Sequence variants of a nanobody designed against 7-carboxy-7-deazaguanine synthase

The starting design is a 121-residue nanobody (VHH) that rests its CDR2 and CDR3 loops on a largely helical patch of 7-carboxy-7-deazaguanine synthase from Eubacteriales. All structures and binding effects described here are model predictions, so experiments might show something different.

Target sequence: MIFAGIQKSSLVDYPGLVSCVLFVPGCNYDCFYCHNRSLLTGPHEILDPNAVLAFLKKRTGLLDAVVVTGGEPTLQPDLTGTLLEFKSLGYRVKLDTNGSNPEAVSEVLKSGACSYFAVDYKAPSARYEEICGTGTDAAAVRETVELLLGSGAPFEVRTTVIPQLLESDLMQMAAELPAVPRWTLNRYRKPSPYKPCDEERICSVPWTQEQIAGFARKMASVQPNMNLAK

Starting design: EVQLVESGGGLVQPGGSLTLSCAASGFTVSSYSMAWYRQAPGKKRELVAGIYKAGITRYMDSVKGRFTISRDNAKNSVYLQMNSLRAEDTAVYYCARRYFDGPRGRYIIHWGQGTLVTVSS

Modelled complex:
């Protein structure tokens, strides 16, 4: 499995645990607000896989978890085997995914490698291609959510509340998915770098934390397990 | 050449049972996500049941407990056992092979020809 970034410790990426965060290169989405854009385009440096394993072996007992994120981890054909290896070292494993590949998630579920999943739901289905890029499909993400619900695995849905998403869009998104065990709203932060053609959208005035809290309260009429990121 | 041939459709009374079969050629069914979809007149085609490459199954809510998807790797076939059939189950049923195209980030679906199921008294 290929990694292009590491955050050696995090208190926020696995709820309640101290984690290492590993970032994969490459993604099948082209979200205009992506904070990992350098991972989507080349060139980028690939981490030495032996050095990654050596780091994790040394930190056993000091770190609780490994979070695999980045671009899109489900594009890596050896994802499941790699997650099992991290589990075998004693780590709890979290997988972050855009949800576009329910087949890969089903394989990870069958293996028992992950203790937690985060699935991004980024826009109402009608606006998915606008926000995430041409050819993207919210139906695949709904399928991933339904798969996770049916499995009983712990997971959350995550949404970054970009300025372009209105209250009505967030309410539509809440109605489009079944009730989920946790739905986290994240604040929009201006990414760097970004494509020059996206500057107007990128520089739009973000919703305030109070406005986002109001959105979460409205969405709670449909989705009972809303959460706000700190 | 990828081919999917459905059979086993027909007329059945409410509460009855049918088994649909999908014979596959040109690929191995265990190497792909396989599914049954259905399309009622005037409605969109919808996923009824799926079996992933890893063997995990899923069902739409209205058929859970009544329908069972399975595969037989030796016969290179996929089945849908339909029990406790209802009038609203009337549709053309399609076998589908689903392949996730990683570079394009989407499923490519190959469809069978379909088999009609009619649930009527």
């Amino acid at each position: 499995m290929i990694f292009a970034g590491i955050q050696k410790s995090s208190l926020v990426d696995y709820p309640g645990l101290v984690s290492c965060v590993l970032f994969v290169p490459g993604c099948n989405y082209d979200c205009f607000y992506c904070h990992n854009r350098s991972l989507l385009t080349g060139p980028h440096e690939i981490l030495d896989p032996n050095a990654v394993l050596a780091f994790l072996k040394k930190r056993t007992g000091l770190l609780d978890a490994v979070v695999v994120t980045g671009g899109e981890p489900t594009l890596q054909p050896d994802l499941t085997g790699t997650l099992l290896e991290f589990k075998s070292l004693g780590y709890r494993v979290k997988l972050d995914t855009n949800g576009s590949n329910p087949e890969a998630v089903s394989e990870v579920l069958k293996s028992g490698a992950c203790s937690y999943f985060a699935v991004d739901y980024k826009a109402p289905s009608a606006r998915y291609e606008e926000i995430c890029g041409t050819g993207t499909d919210a139906a695949a993400v709904r399928e991933t959510v339904e798969l996770l619900l049916g499995s009983g695995a712990p997971f959350e849905v995550r949404t970054t509340v970009i300025p372009q998403l209105l209250e009505s869009d967030l309410m539509q998104m809440a109605a489009e998915l079944p009730a989920v065990p946790r739905w986290t709203l994240n604040r929009y932060r201006k990414p760097s770098p970004y494509k020059p053609c996206d500057e107007e959208r990128i520089c739009s005035v973000p919703w305030t934390q109070e406005q986002i809290a109001g959105f979460a309260r409205k969405m709670a009429s449909v989705q009972p397990n809303m959460n706000l990121a700190k | 050449e990828v081919q999917l041939v459905e059979s086993g459709g027909g007329l059945v009374q409410p509460g009855g049972s049918l088994t649909l079969s999908c014979a596959a050629s040109g690929f191995t069914v265990s190497s792909y996500s396989m599914a049954w979809y259905r399309q009622a007149p005037g409605k969109k085609r919808e996923l009824v049941a799926g079996i992933y490459k890893a063997g995990i199954t899923r069902y739409m809510d209205s058929v859970k407990g009544r329908f069972t998807i399975s595969r037989d790797n030796a016969k290179n076939s996929v089945y849908l056992q339909m029990n406790s059939l209802r009038a609203e189950d009337t549709a053309v049923y399609y076998c589908a092979r689903r392949y996730f195209d990683g570079p394009r980030g989407r499923y490519i679906i190959h469809w069978g020809q379909g088999t009609l199921v009619t649930v009527s008294s």

Numbering is sequential along each chain and follows no antibody scheme. In CDR2, binder Y52 lies against target P102, E103, S106 and L147 and hydrogen-bonds to E143. The backbone of binder K53 bonds to target E103, binder A54 and I56 meet target K110, and I56 also touches target S106. Binder R58 forms salt bridges with target E143 and E146. In CDR3, binder R98 pairs with target E143, F100 rests on target S100 and N101, and Y107 covers target P102 and E103.

Each trial is compared with the baseline, meaning the best design so far. Mutations are always in the binder.

In trial 1, R58→H is a predicted improvement. Histidine stays against target E143 but gives up the salt bridges to E143 and E146, while binder S33 in CDR1 gains a hydrogen bond to target E103. The shorter side chain may let the binder settle differently, offsetting the lost charge pairing. H58 enters the baseline.

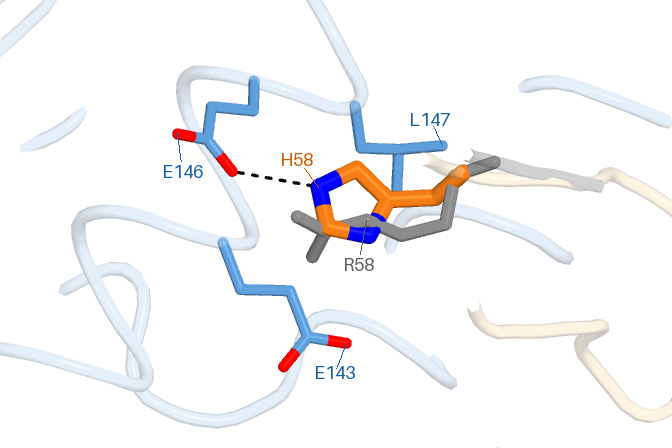
R58→H near target E143, E146 and L147, with the old side chain in gray, the new one in orange and target residues in blue. The close-ups each come from a single predicted structure, whose polar contacts are dashed; the text goes by what most predictions agree on, which may be fewer bonds.

In trial 2, introducing G105→Y greatly decreases predicted affinity. The backbone of this CDR3 glycine hydrogen-bonds to target loop residue N28, whereas the tyrosine variant cannot be placed reliably on the target. So close an approach may depend on glycine's small size or flexibility, and G105 stays.

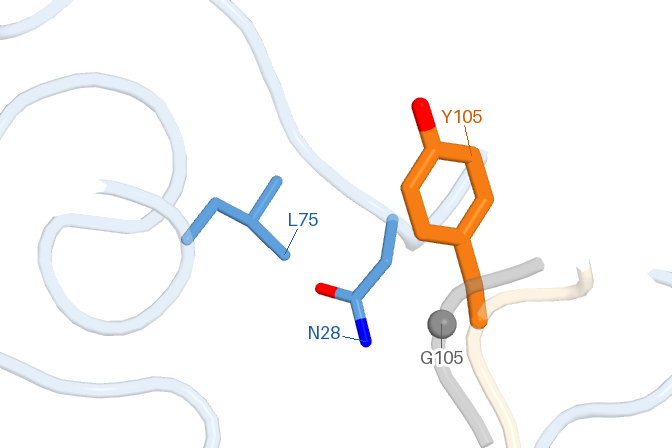
G105→Y near target N28 and L75.

In trial 3, the G102→L variant is predicted to bind more tightly than the baseline. Glycine at this CDR3 position only grazes target L75, while leucine lies against both L75 and P77. The gain probably comes from burying nonpolar surface that glycine cannot cover. L102 is carried forward.

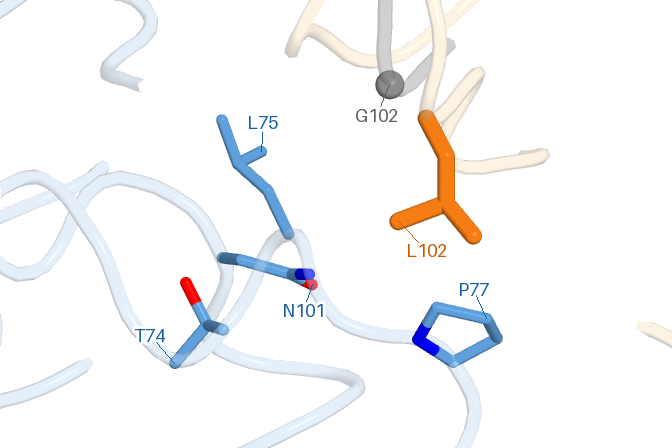
G102→L near target T74, L75, P77 and N101.

In trial 4, the binder carrying R98→W shows a large loss of predicted affinity relative to the baseline. Arginine forms a salt bridge with target E143, and with tryptophan no dependable binding mode emerges. A bulky, neutral ring is presumably a poor partner for the carboxylate, and R98 is retained.

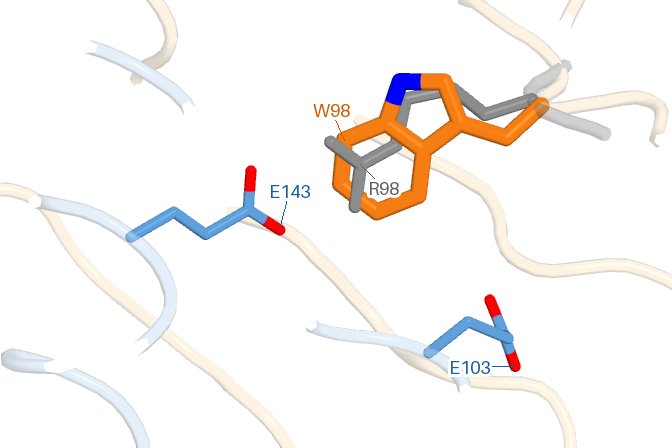
R98→W overlaid on the baseline pose, with target E103 and E143.

In trial 5, the binder bearing F100→N is expected to engage the target far less tightly than the baseline does. Phenylalanine now rests on target L75 as well as S100 and N101, but the variant's placement is uncertain. A small polar amide probably cannot replace the ring's broad contact, so F100 stays.

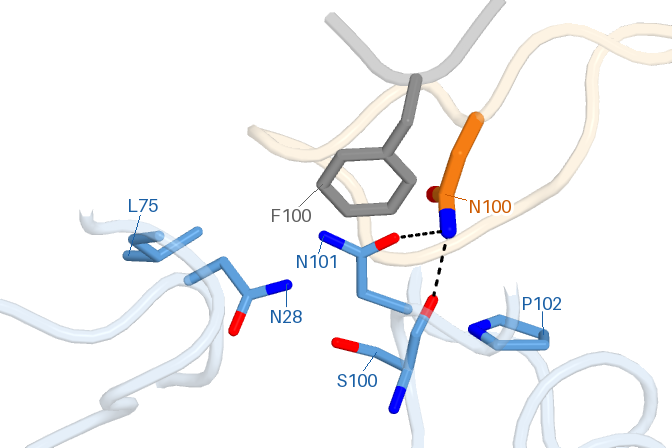
F100→N near target L75, S100 and N101.

In trial 6, Y52→K is a large predicted setback. Tyrosine spans target P102, E103, S106 and L147 while bonding to E143, and the lysine variant has no well-defined position. Although the nearby glutamates might seem to invite a positive charge, the ring's shape and hydroxyl appear to matter more. Y52 is kept.

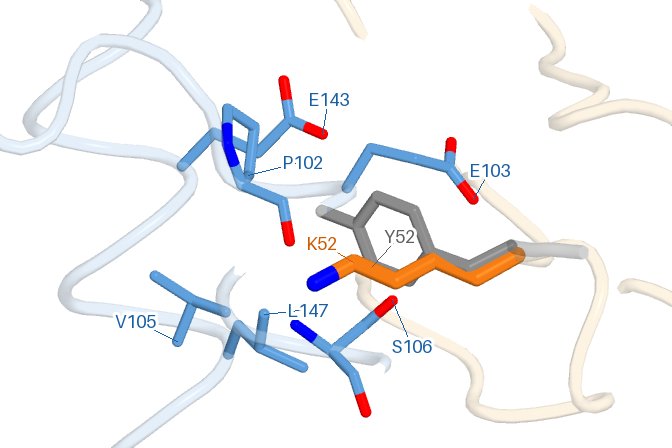
Y52→K overlaid on the baseline pose, with target P102, E103, S106, E143 and L147.

In trial 7, introducing F100→R decreases computed affinity. Arginine still touches target N101 and hydrogen-bonds to the S100 backbone, but loses L75. Contacts also lapse between binder L47 and target E143, binder I56 and target K110, and binder L102 and target P77. Its long chain may imitate phenylalanine better than asparagine does, without matching the ring's nonpolar packing. The baseline stands.

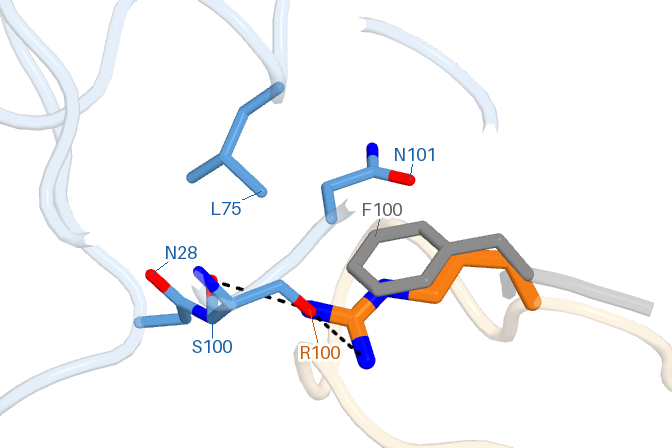
F100→R near target N28, L75, S100 and N101.

In trial 8, the variant combining S33→G and H58→R is modelled to form a tighter complex than the baseline. Glycine gives up the hydrogen bond to target E103, and the restored arginine replaces histidine's hydrogen bond to target E143 with a salt bridge. Binder L47 and I56 lose touch with target E143 and K110, respectively. Because histidine ranks above arginine alongside S33, the preference at position 58 may depend on the rest of the binder. Both mutations are carried forward, with their separate effects on this baseline unresolved.

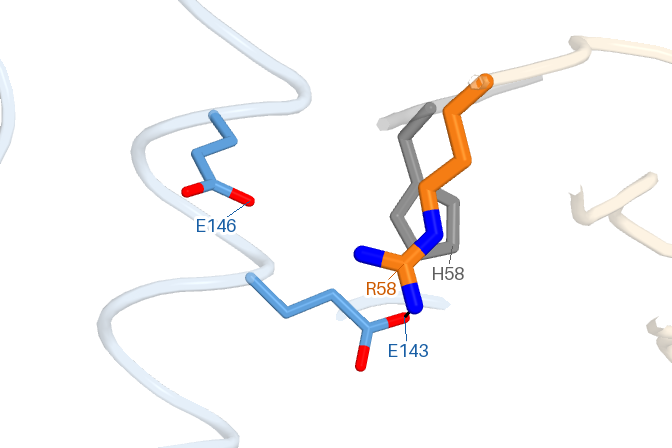
H58→R near target E143 and E146.

In trial 9, the binder carrying Y99→D shows a loss of predicted affinity against the baseline. Neither residue makes lasting contact with the target, so the effect is probably indirect, through the shape of CDR3. Binder F100 leaves target L75, and the backbone bond to target N28 passes from binder G105 to L102. Binder A54 and I56 gain contact with target E107 and K110, respectively, apparently without compensating. The variant is set aside.

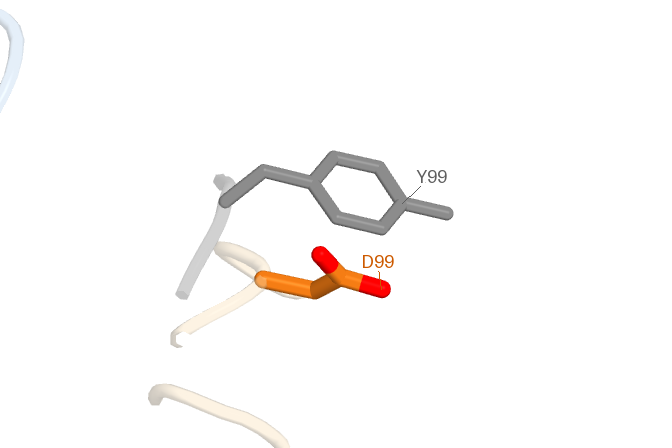
Y99→D, with no target residue close enough to be drawn.

In trial 10, the binder bearing Y52→L, K53→H and R58→N is predicted to engage the target much less tightly than the baseline does. The original CDR2 residues supply aromatic packing, a backbone bond to target E103 and polar links to target E143. The variant cannot be positioned with confidence, and the loss cannot be assigned to any single mutation. None is kept.

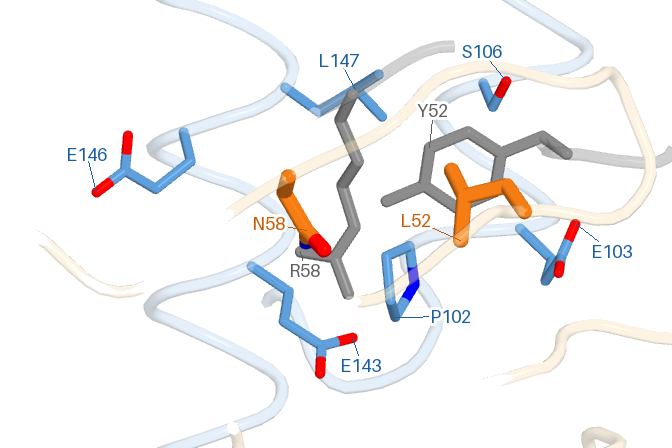
Y52→L and R58→N near target P102, E103, S106, E143, E146 and L147.

In trial 11, I56→V is a computed setback. Isoleucine touches target S106 and L147, whereas valine touches S106 and K110. The extra carbon of isoleucine probably helps it reach the nonpolar leucine, and I56 remains.

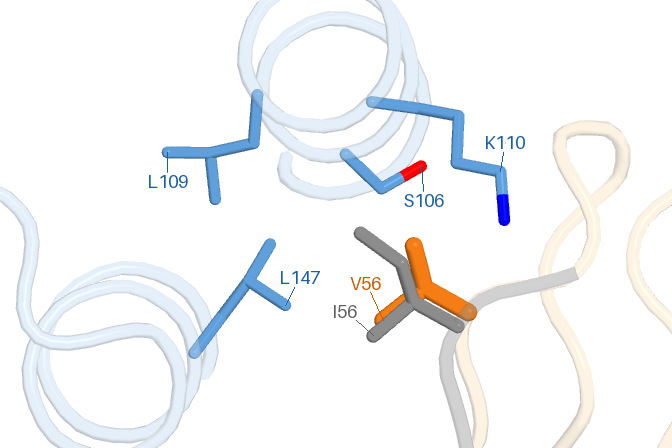
I56→V near target S106, L109, K110 and L147.

In trial 12, introducing R58→Q sharply lowers predicted affinity. Arginine lies against target E143 and forms a salt bridge with it, while the glutamine variant yields no trustworthy complex. Lost charge may contribute but is unlikely to be the whole explanation, since histidine serves without a salt bridge in trial 1. R58 is retained.

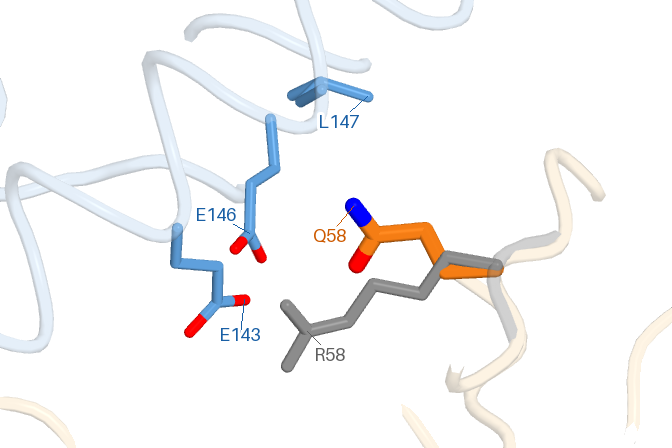
R58→Q overlaid on the baseline pose, with target E143, E146 and L147.

In trial 13, the variant with Y99→D, R104→T and Y107→N is expected to bind more tightly than the baseline. Position 99 still has no stable target contact, and T104 brushes target N28 where arginine had no steady partner. Position 107 trades packing on target P102 and E103, and a bond to the E103 backbone, for a hydrogen bond to the target S100 backbone. Since Y99→D alone is unfavorable, the gain presumably involves one or both accompanying mutations, though the contacts do not clearly explain it. All three enter the baseline.

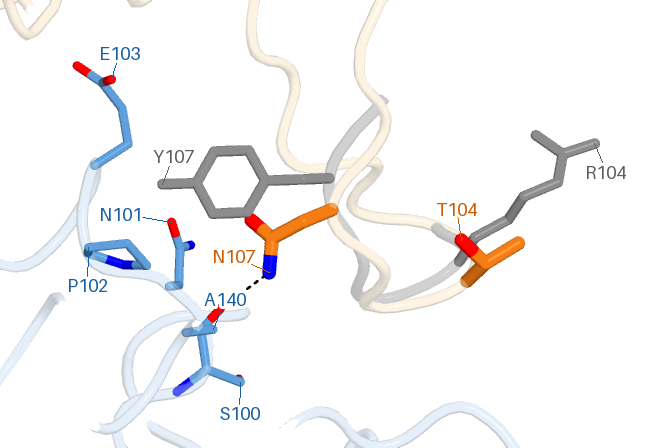
Y107→N and R104→T, with target S100, N101, P102 and E103.

In trial 14, the binder carrying R98→N, F100→Q and G105→Q shows a steep fall in modelled affinity from the baseline. The replaced residues contact target E143, L75, N101 and N28, and no reliable arrangement is found without them. This agrees with the single substitutions at these positions, although each mutation's share is unknown. The baseline is unchanged.

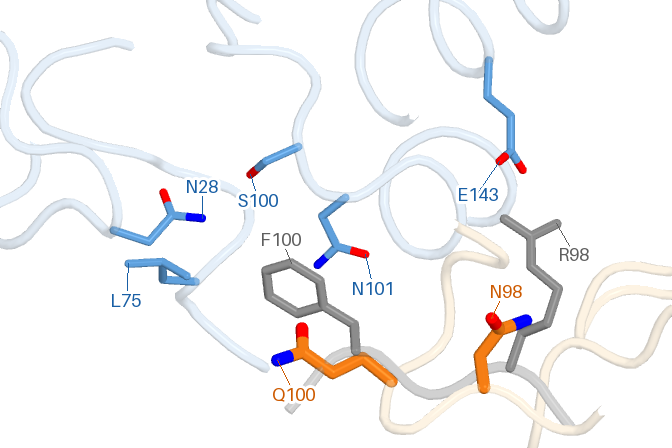
F100→Q and R98→N overlaid on the baseline pose, with target N28, L75, S100, N101 and E143.

In trial 15, the binder bearing Y52→S and F100→N is predicted to hold the target far less tightly than the baseline does. Small polar groups replace the rings lying on the target's helices and on its L75 and N101, leaving the binding mode unresolved. F100→N is already damaging alone in trial 5, so the cost of Y52→S cannot be separated. Neither is adopted.

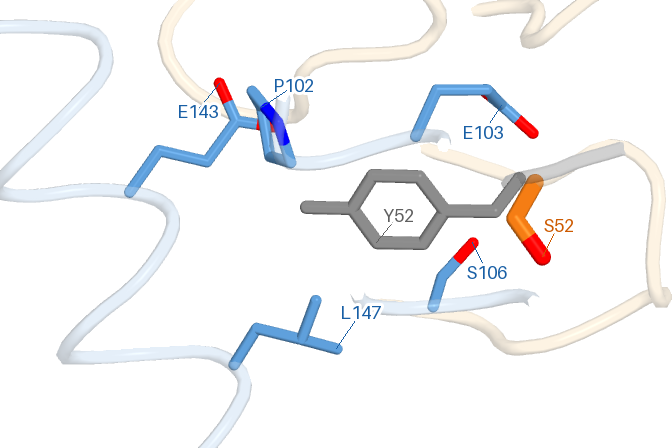
Y52→S overlaid on the baseline pose, with target P102, E103, S106, E143 and L147.

In trial 16, R98→Y with T104→L is a major predicted setback. The baseline residues provide a salt bridge to target E143 and a glancing contact with target N28, while the variant finds no convincing placement. Losing the salt bridge is a plausible cause, as in trial 4, but T104→L may contribute. Both are discarded.

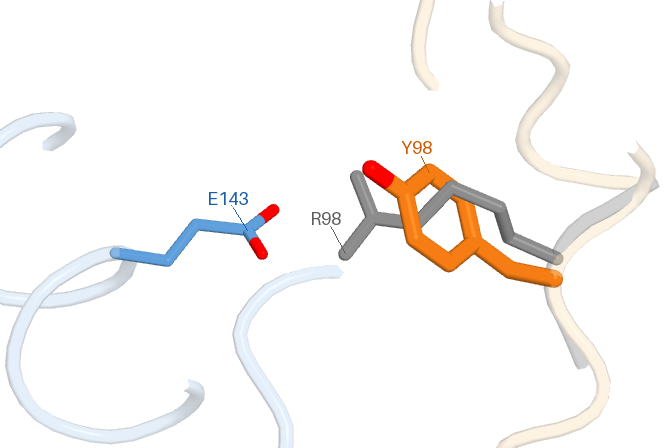
R98→Y overlaid on the baseline pose, with target E143.

The best design overall is that of trial 13, which differs from the start by S33→G, Y99→D, G102→L, R104→T and Y107→N. It ranks far above the start in predicted binding. Its interface is modelled with confidence and also includes a hydrogen bond from binder R106 to the target T134 backbone.

Final design: EVQLVESGGGLVQPGGSLTLSCAASGFTVSSYGMAWYRQAPGKKRELVAGIYKAGITRYMDSVKGRFTISRDNAKNSVYLQMNSLRAEDTAVYYCARRDFDLPTGRNIIHWGQGTLVTVSS

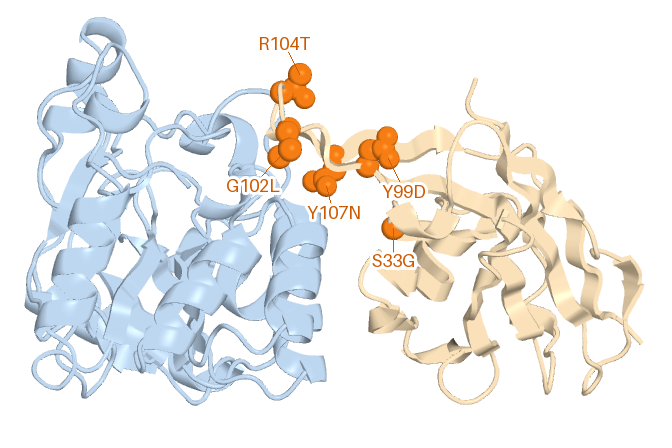
The whole final complex, with the target in pale blue, the binder in pale orange and side chains that differ from the start as orange spheres.

Against this target, the predictions favor a binder that surrounds target E143 with polar partners and covers the nonpolar surface nearby. In the binder, that means tyrosine at 52 for packing and hydrogen bonding, arginine at 98 for a salt bridge, and arginine or, in some backgrounds, histidine at 58. They favor phenylalanine at 100 and leucine at 102 against target L75, isoleucine at 56 against target L147, and glycine at 105 beside target N28. Binder G33, D99, T104 and N107 are supported only in the combinations tried. The predictions argue against replacing the rings at 52 and 100 with polar or charged side chains, placing an aromatic residue at 98 or glutamine at 58, shortening the side chain at 56, and adding bulk at 105.